A cysteine on the surface is an unusual thing for a binder to lean on, and this site has one at the very end of a helix, just where the chain turns into a loop. Around it lie a loop with more cysteines, a helix face that mixes oily and acidic side chains, and the protein's C-terminal tail. The target is a (2Fe-2S)-binding protein from Betaproteobacteria, one of a family that holds an iron-sulfur cluster; the sequence shown may be one domain of it. The binder is a nanobody, a single antibody domain that makes contact mostly through its loops, CDR1 to CDR3.

Target sequence: MPIVKFIDLEGAEHTVEAEIGQSVMQVGIANLVPDLVSECGGNCACASCHALVDEGWLDRLEPPQQLEADMLTCVQDYRSNSRLTCQIKMRPELDGLIVRVVNNGY
Starting nanobody: QVQLQESGGGLVQPGGSLRLSCAASGSDFSKYMFGWYRQPPGKQREWVATITKRGYTLYADSVKGRFAISRDNAKNTVYLQMNDLKPEDTAVYYCNARRRRDRSWGQGTQVTVSS

The two are predicted to dock like this:
């Protein structure tokens, strides 16, 4: 099973197993990673699942589609590696993915 | 910070329609995404619909095909057209706006669907 490393707001690392097809948001919430929230249940309709993908992993992801890109213009503290974690589905190629939790004002 | 005022709630029979309005002031309306949320009696607030800055619309499964969110940038107003209303749609409906660090909620408008 692929693993995901979440780095929380205090810098603590949470290394967790993901099922193929789970979103990164679902993985984090199911494993009680602090400060990950889901106001819209993963429908790409809120900014609560915004996080930073580690720069070494960014080019292994498909670019955000138009809806996600539009939503990202409204997130707090946008960065070039900002993603909505509900839009990233775990697959074997993402084994070891590193995601940094950010303060989204929720 | 943007300020929001909802209106248009009321009592309606099942199968009826209502149109909610959310008037926004105090900031550049075109820079915000907007959403509608609702809080049913005795339950937590739940997401209903979102309209993005570019006008993409998204809906909770429970309201798809019955509700329509829209925005009028010239009037600084967001709407929620609610059709085929059901008793489970009874709630206080809240408008929400978000732009980066600026997030605002309205005070809510009561919608009651009762036979």

Residue numbers simply count along each chain as shown, not by an antibody scheme. The cysteine above is the target's C74. Its neighbors at the site include E39, A45 and A47 in loops, Q66, L67, D70, M71 and T73 on the helix, Q76 and D77 just after it, and N104 to Y106 in the tail. Nobody has tested any of this binding at the bench: the structures and the effects described here are all computed.

In the starting design, CDR1 offers M33 to C46, M71 and C74. CDR2 runs along A45 and the helix, and the arginines of CDR3 reach C74, D77 and the tail. Each variant below changes the running best, which moves on only when a variant is predicted to bind better.

Q: What happens with four substitutions together: K to S at position 53, R to K at position 54, Y to T at position 56 and R to Y at position 100? In the binder, K53 hydrogen-bonds T73 and touches C74, R54 sits on D70 and bonds it through its backbone, Y56 covers Q66, L67 and D70 with a hydrogen bond to Q66, and R100 pairs backbone to backbone with C74.

A: The variant underperforms in silico, and the running best stays. The model doesn't settle on a reliable placement, so there are no new contacts to read. Shorter side chains at 53 and 56 may give up reach, but four changes at once can't be separated.

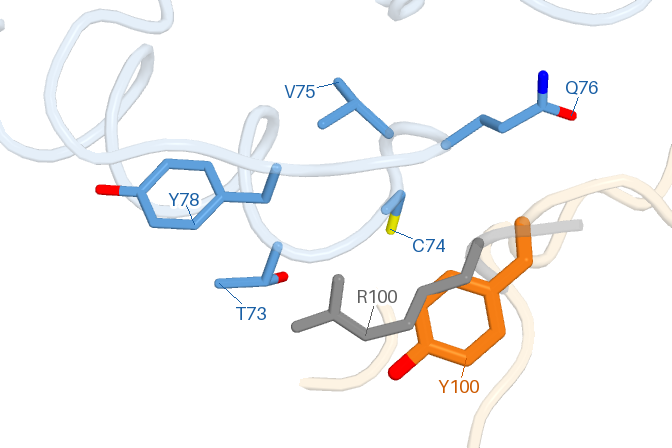
R to Y at position 100, with the old side chain in gray, the new one in orange and the target's T73, C74, V75, Q76 and Y78 in blue. Each close-up shows one of several predicted models, with close polar atoms joined by dashes; a bond that most other predictions lack is treated as absent in the text.

Q: What does T to Q at position 50 do? T50, in CDR2, rests on the target's A45 and hydrogen-bonds its backbone.

A: Computed binding goes down sharply, so T50 stays. Again no trustworthy pose emerges to show why. Glutamine is longer than threonine, and perhaps the space beside A45 is too small for it.

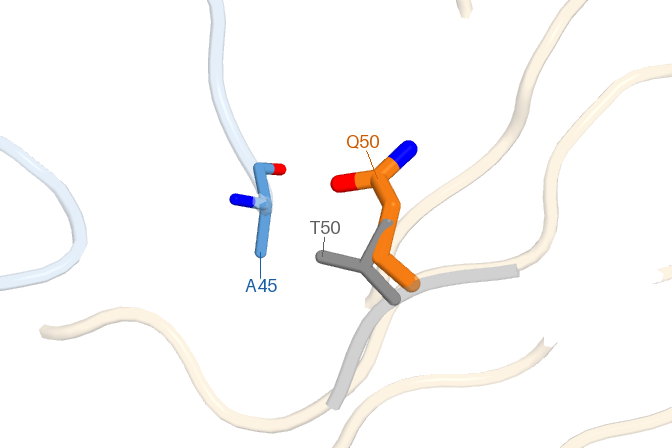
T to Q at position 50, beside the target's A45.

Q: And R to Y at position 101? This CDR3 arginine lies on Q76 and forms a salt bridge with D77.

A: This substitution is predicted to improve binding and joins the running best. Y101 still covers Q76 and now hydrogen-bonds both D77 and its backbone, while R100 gains contacts with T73, C74 and V75. Tyrosine probably suits the spot because it joins a broad ring to a polar hydroxyl, which seems to make up for the lost charge pairing.

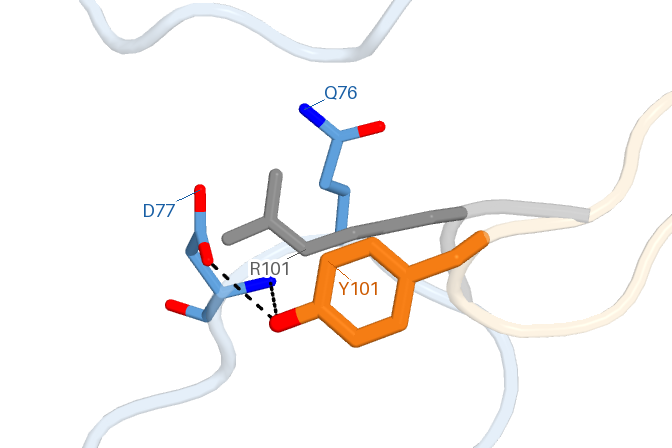
R to Y at position 101, with the target's Q76 and D77.

Q: What follows from L to F at position 58? L58, at the edge of CDR2, fits against A45 and L67.

A: The predicted effect is strongly negative, and L58 remains. The model gives no dependable pose. Phenylalanine is as oily as leucine but bulkier, so size is the likelier problem.

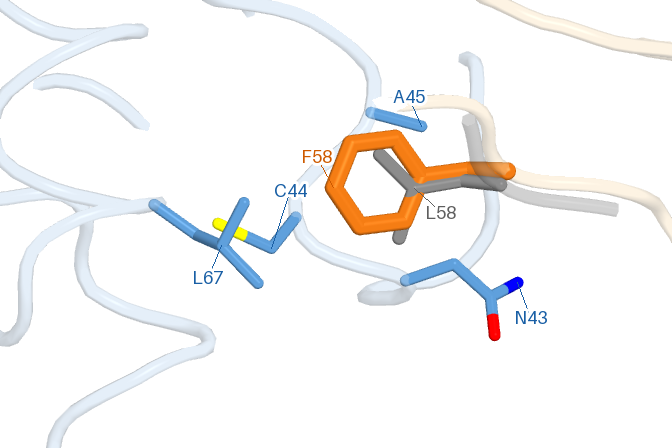
L to F at position 58, near the target's N43, C44, A45 and L67.

Q: How does Y to N at position 101 fare? Y101 covers Q76 and hydrogen-bonds D77 and its backbone.

A: It is predicted to impair binding, so the tyrosine stays. N101 keeps only its contact with Q76. Asparagine is polar but small and has no ring, which may be why it can't replace what tyrosine does here. A new salt bridge from R54 to D70 doesn't rescue the variant.

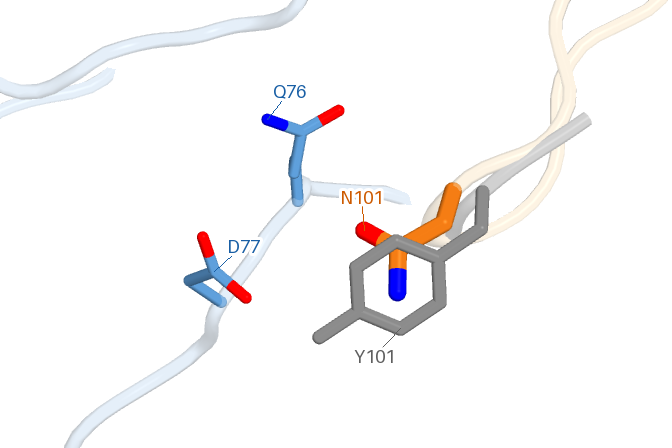
Y to N at position 101, with the target's Q76 and D77.

Q: What changes with T to S at position 52? T52, in CDR2, hydrogen-bonds D70.

A: Computed binding goes up, and S52 is carried forward. Serine keeps the hydroxyl and the bond to D70. Nothing in the contacts explains the gain, since R100 even loses its packing on T73, C74 and V75.

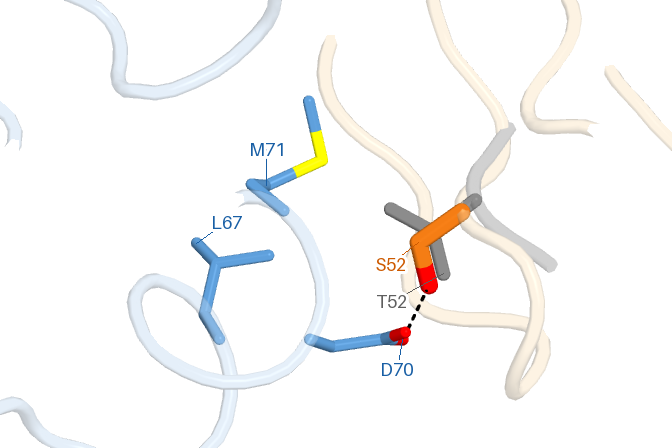
T to S at position 52, with the target's L67, D70 and M71.

Q: What does M to Y at position 33 bring? M33 is the CDR1 residue lying against C46, M71 and C74.

A: The variant falls well behind in silico, and M33 stays. That is puzzling on contacts alone: Y33 keeps all three neighbors, adds A47 and hydrogen-bonds its backbone. One loss is the hydrogen bond from the binder's Y37 to E39, so the larger ring may fit only at a cost elsewhere.

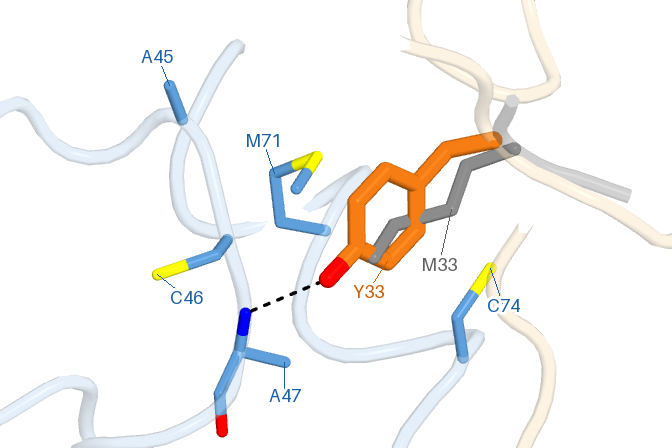
M to Y at position 33, with the target's A45, C46, A47, M71 and C74.

Q: What if S becomes I at position 52, L becomes V at position 58, Y becomes T at position 101 and R becomes F at position 103? S52 hydrogen-bonds D70, L58 touches A45 and L67, and Y101 lies on Q76 and D77 with a hydrogen bond to D77. R103 forms a salt bridge with E39, hydrogen-bonds the backbone of G105 and rests on Y106.

A: The predicted effect is negative, and none of the four is kept. I52 touches D70 without bonding it, V58 reaches only A45, T101 holds no lasting contact, and F103 keeps G105 and Y106 but not E39. Losing polar partners for acidic residues is a plausible cause, though the blame can't be divided.

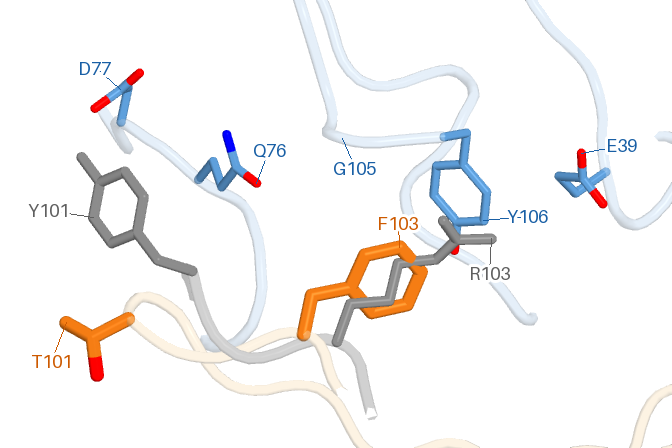
Y to T at position 101 and R to F at position 103, with the target's E39, Q76, D77, G105 and Y106.

Q: What does Y to L at position 56 do? Y56 spans Q66, L67 and D70 and hydrogen-bonds Q66.

A: On its own, this substitution underperforms in silico, and Y56 stays. L56 touches only L67, and the backbone bonds from R54 to D70 and from R100 to C74 disappear. Leucine can't replace the polar contact with Q66, which may be part of the cost.

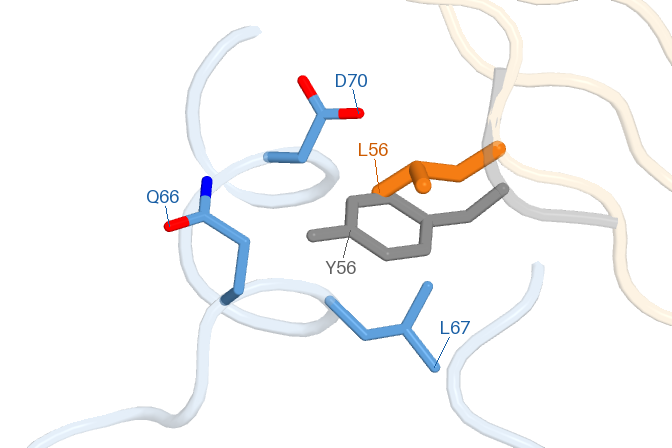
Y to L at position 56, with the target's Q66, L67 and D70.

Q: How does K to S at position 53 do by itself? K53 hydrogen-bonds T73 and lies against C74.

A: Computed binding goes down, and the lysine stays. S53 hydrogen-bonds D70 instead, but gives up T73 and C74. The shorter side chain probably gives up useful reach.

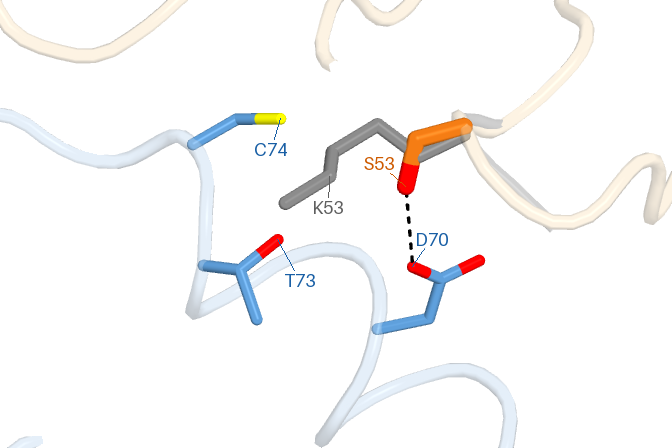
K to S at position 53, with the target's D70, T73 and C74.

Q: What comes of M to Y at position 33, Y to L at position 56, L to V at position 58 and R to W at position 99, all together? M33 meets C46, M71 and C74; Y56 covers Q66, L67 and D70 and hydrogen-bonds Q66; L58 touches A45 and L67; R99 only grazes C74.

A: The set outperforms the running best in silico and replaces it. W99 now sits firmly on C74, and Y33 holds M33's three neighbors while hydrogen-bonding the backbone of A47. L56 keeps Q66 and L67, and V58 keeps both of its partners. A large aromatic ring over C74 may help, but no variant isolates it. Y33 and L56 each did worse alone, so their value seems to depend on their surroundings.

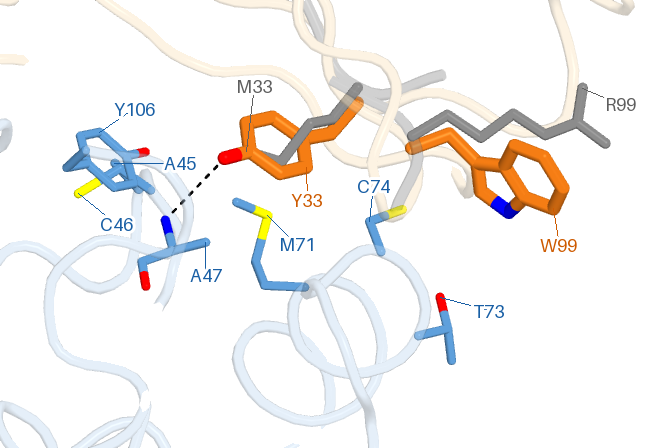
M to Y at position 33 and R to W at position 99, around the target's A45, C46, A47, M71, T73, C74 and Y106.

Q: What about T to A at position 50, L to I at position 56, R to N at position 98 and R to F at position 100? T50 touches A45 and M71 and hydrogen-bonds the backbone of A45. L56 covers Q66 and L67. R98 lies on A47 and hydrogen-bonds Q76 and the backbone of N104, while R100 bonds the backbone of T73 and pairs with C74 through its own backbone.

A: It is predicted to impair binding, and all four are dropped. A50 touches only A45, N98 is left with faint contacts to C74 and Y106, and F100 loses T73 while gaining packing on C74. I56 keeps its neighbors. The lost hydrogen bonds are a likely cause, though not one that can be pinned on a single position.

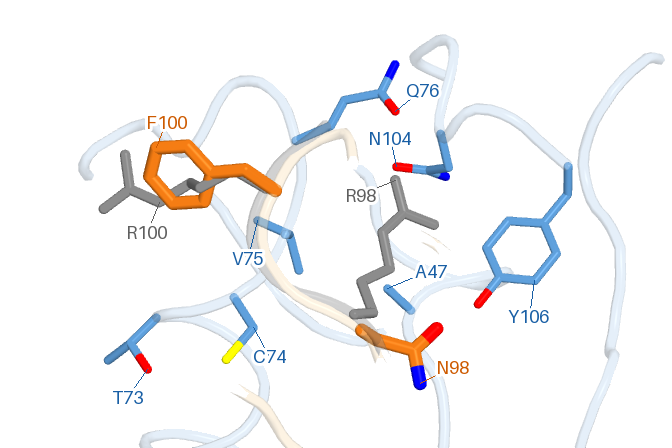
R to N at position 98 and R to F at position 100, with the target's A47, T73, C74, V75, Q76, N104 and Y106.

Q: What does Y to S at position 33 do to the new running best? Y33 touches C46, M71 and C74 and hydrogen-bonds the backbone of A47.

A: Computed binding falls, so Y33 stays. S33 reaches only M71, and R98 loses its hydrogen bond to Q76. Serine is probably too small to fill the space the ring occupies.

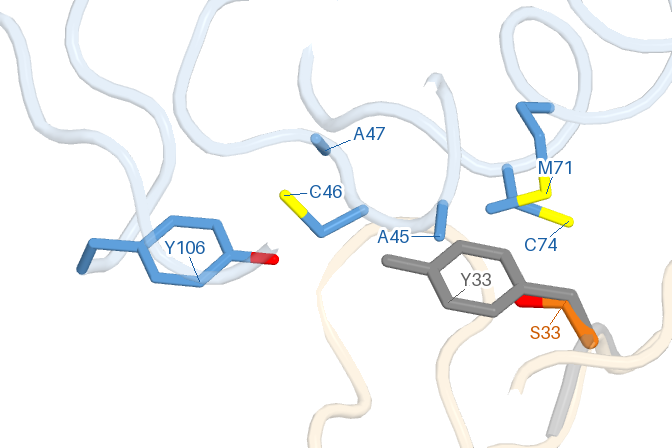
Y to S at position 33, with the target's A45, C46, A47, M71, C74 and Y106.

Q: And S to R at position 52, L to V at position 56, Y to A at position 101 and R to E at position 103? S52 bonds and touches D70, L56 covers Q66 and L67, Y101 lies on Q76 and hydrogen-bonds D77, and R103 rests on Y106.

A: The predicted effect is strongly negative, and the running best is unchanged. With no pose to rely on, the cause stays open. A negative charge at 103 would sit poorly near E39, but that is only one of four changes.

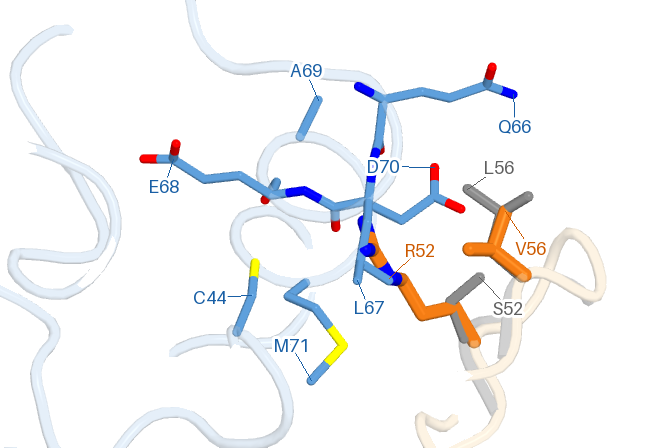
S to R at position 52 and L to V at position 56, with the variant laid onto the earlier design's pose near the target's C44, Q66, L67, E68, A69, D70 and M71.

Q: What does T to V at position 50 show? T50 touches A45 and M71 and hydrogen-bonds the backbone of A45.

A: It underperforms in silico, and T50 holds its place. V50 has nearly the same shape and keeps both neighbors, but the hydrogen bond is gone. That loss is the likeliest reason, even though R98 picks up a salt bridge with E39.

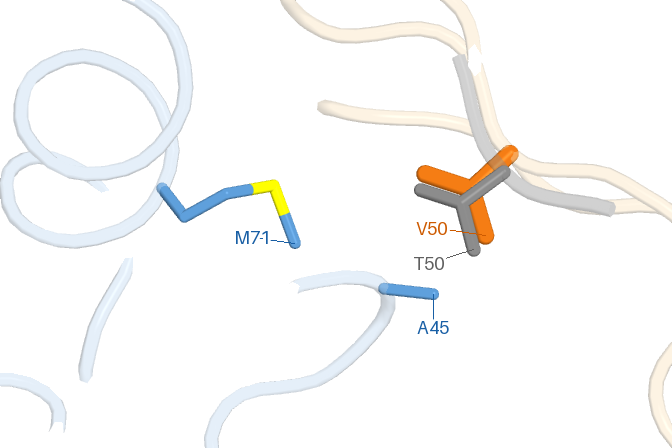
T to V at position 50, with the target's A45 and M71.

Q: How about T to N at position 50? The same threonine contacts are at stake: A45, its backbone and M71.

A: Predicted binding drops steeply, and the threonine stays. N50 keeps the hydrogen bond to A45 but loses M71, and R98 lets go of Q76 and N104. The hydrogen bond alone is evidently not enough for the model; threonine's small oily part may matter too.

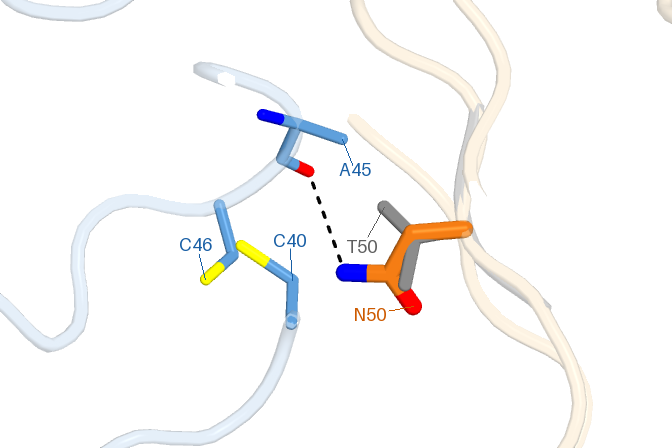
T to N at position 50, with the old binder laid onto the new pose near the target's C40, A45 and C46.

Q: What does R to Y at position 100 do alone? R100 hydrogen-bonds the backbone of T73, and its own backbone pairs with that of C74.

A: The predicted effect is negative, and R100 stays. Y100 keeps the backbone pairing and lies on C74, but no longer bonds T73. Packing on the cysteine seems a poor exchange for arginine's polar reach.

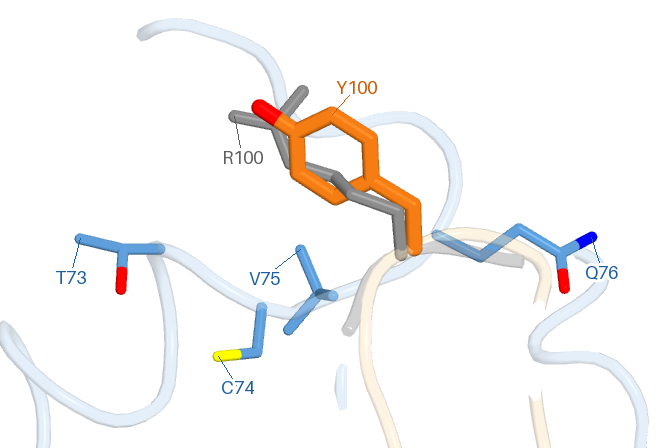
R to Y at position 100, with the target's T73, C74, V75 and Q76.

Q: Would K serve in place of R at position 100? The contacts in question are again the bond to the backbone of T73 and the backbone pairing with C74.

A: Computed binding goes down here too, and the arginine remains. K100 keeps both contacts, so they don't explain the result. Positive charge alone, it seems, doesn't replace arginine.

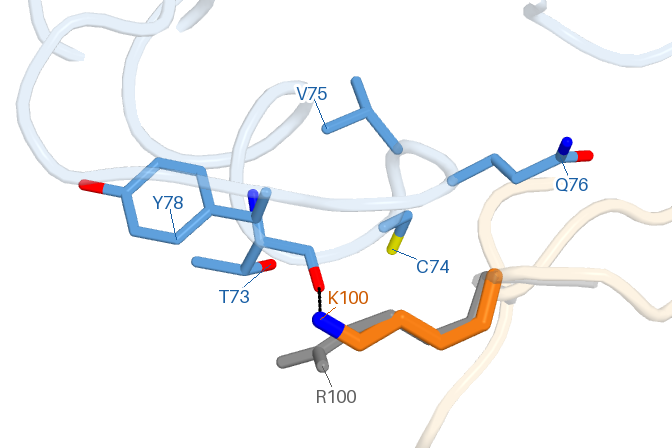
R to K at position 100, with the target's T73, C74, V75, Q76 and Y78.

Q: What does K to S at position 53 do against the present running best? K53 hydrogen-bonds T73 and lies against it, but no longer touches C74.

A: This time it is predicted to improve binding, and S53 is carried forward. The serine makes only light contact with D70 and T73, so the gain doesn't come from visible new contacts. One possible reason is that W99 now covers C74, leaving the lysine less to contribute.

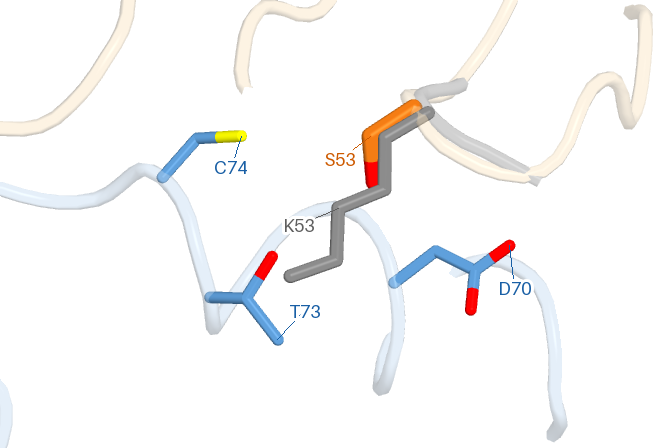
K to S at position 53, with the target's D70, T73 and C74.

That last variant is the overall best, and its computed binding is far better than the starting design's. It differs from the start by Y33, S52, S53, L56, V58, W99 and Y101.

Final nanobody: QVQLQESGGGLVQPGGSLRLSCAASGSDFSKYYFGWYRQPPGKQREWVATISSRGLTVYADSVKGRFAISRDNAKNTVYLQMNDLKPEDTAVYYCNARWRYDRSWGQGTQVTVSS

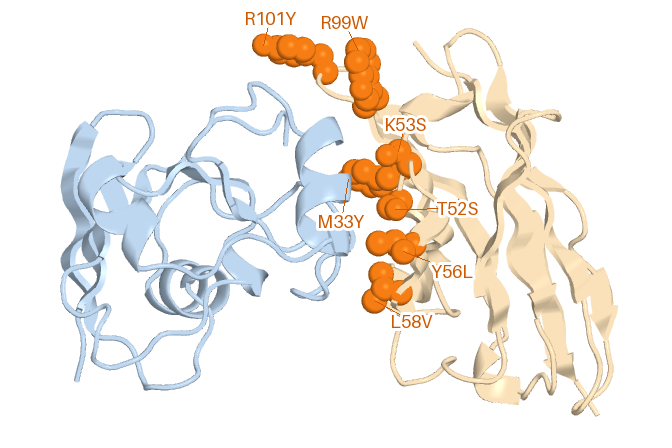
The whole final complex, with the target in pale blue, the binder in pale orange and the side chains that differ from the start as orange spheres.

What does this target want from a binder, as far as the predictions go? Beside A45 they favor threonine at position 50, small and able to hydrogen-bond the loop's backbone; glutamine, asparagine and valine all do worse there. Facing D70, a small hydroxyl at 52 is favored, and isoleucine and arginine appear only in sets that fail to improve. Position 100 favors arginine over tyrosine or lysine, even where the contacts don't say why. Position 101 favors tyrosine, which meets Q76 and D77 better than arginine or asparagine. R98 and R103 reach Q76, E39 and the tail, and the sets that replace them do worse, though neither is tested alone.

Other preferences depend on context. Around C46, M71 and C74, tyrosine at 33 goes with tryptophan at 99, leucine at 56 and valine at 58; in that setting serine at 33 does worse, yet tyrosine at 33 and leucine at 56 each do worse alone in the earlier one. Serine at 53 hurts before that set arrives and helps after it. The predictions therefore favor retesting a rejected substitution once its neighbors change. They speak against phenylalanine at 58, against longer or more polar side chains at 50, and against giving up hydrogen bonds to the A45 backbone or to D77 without something to replace them.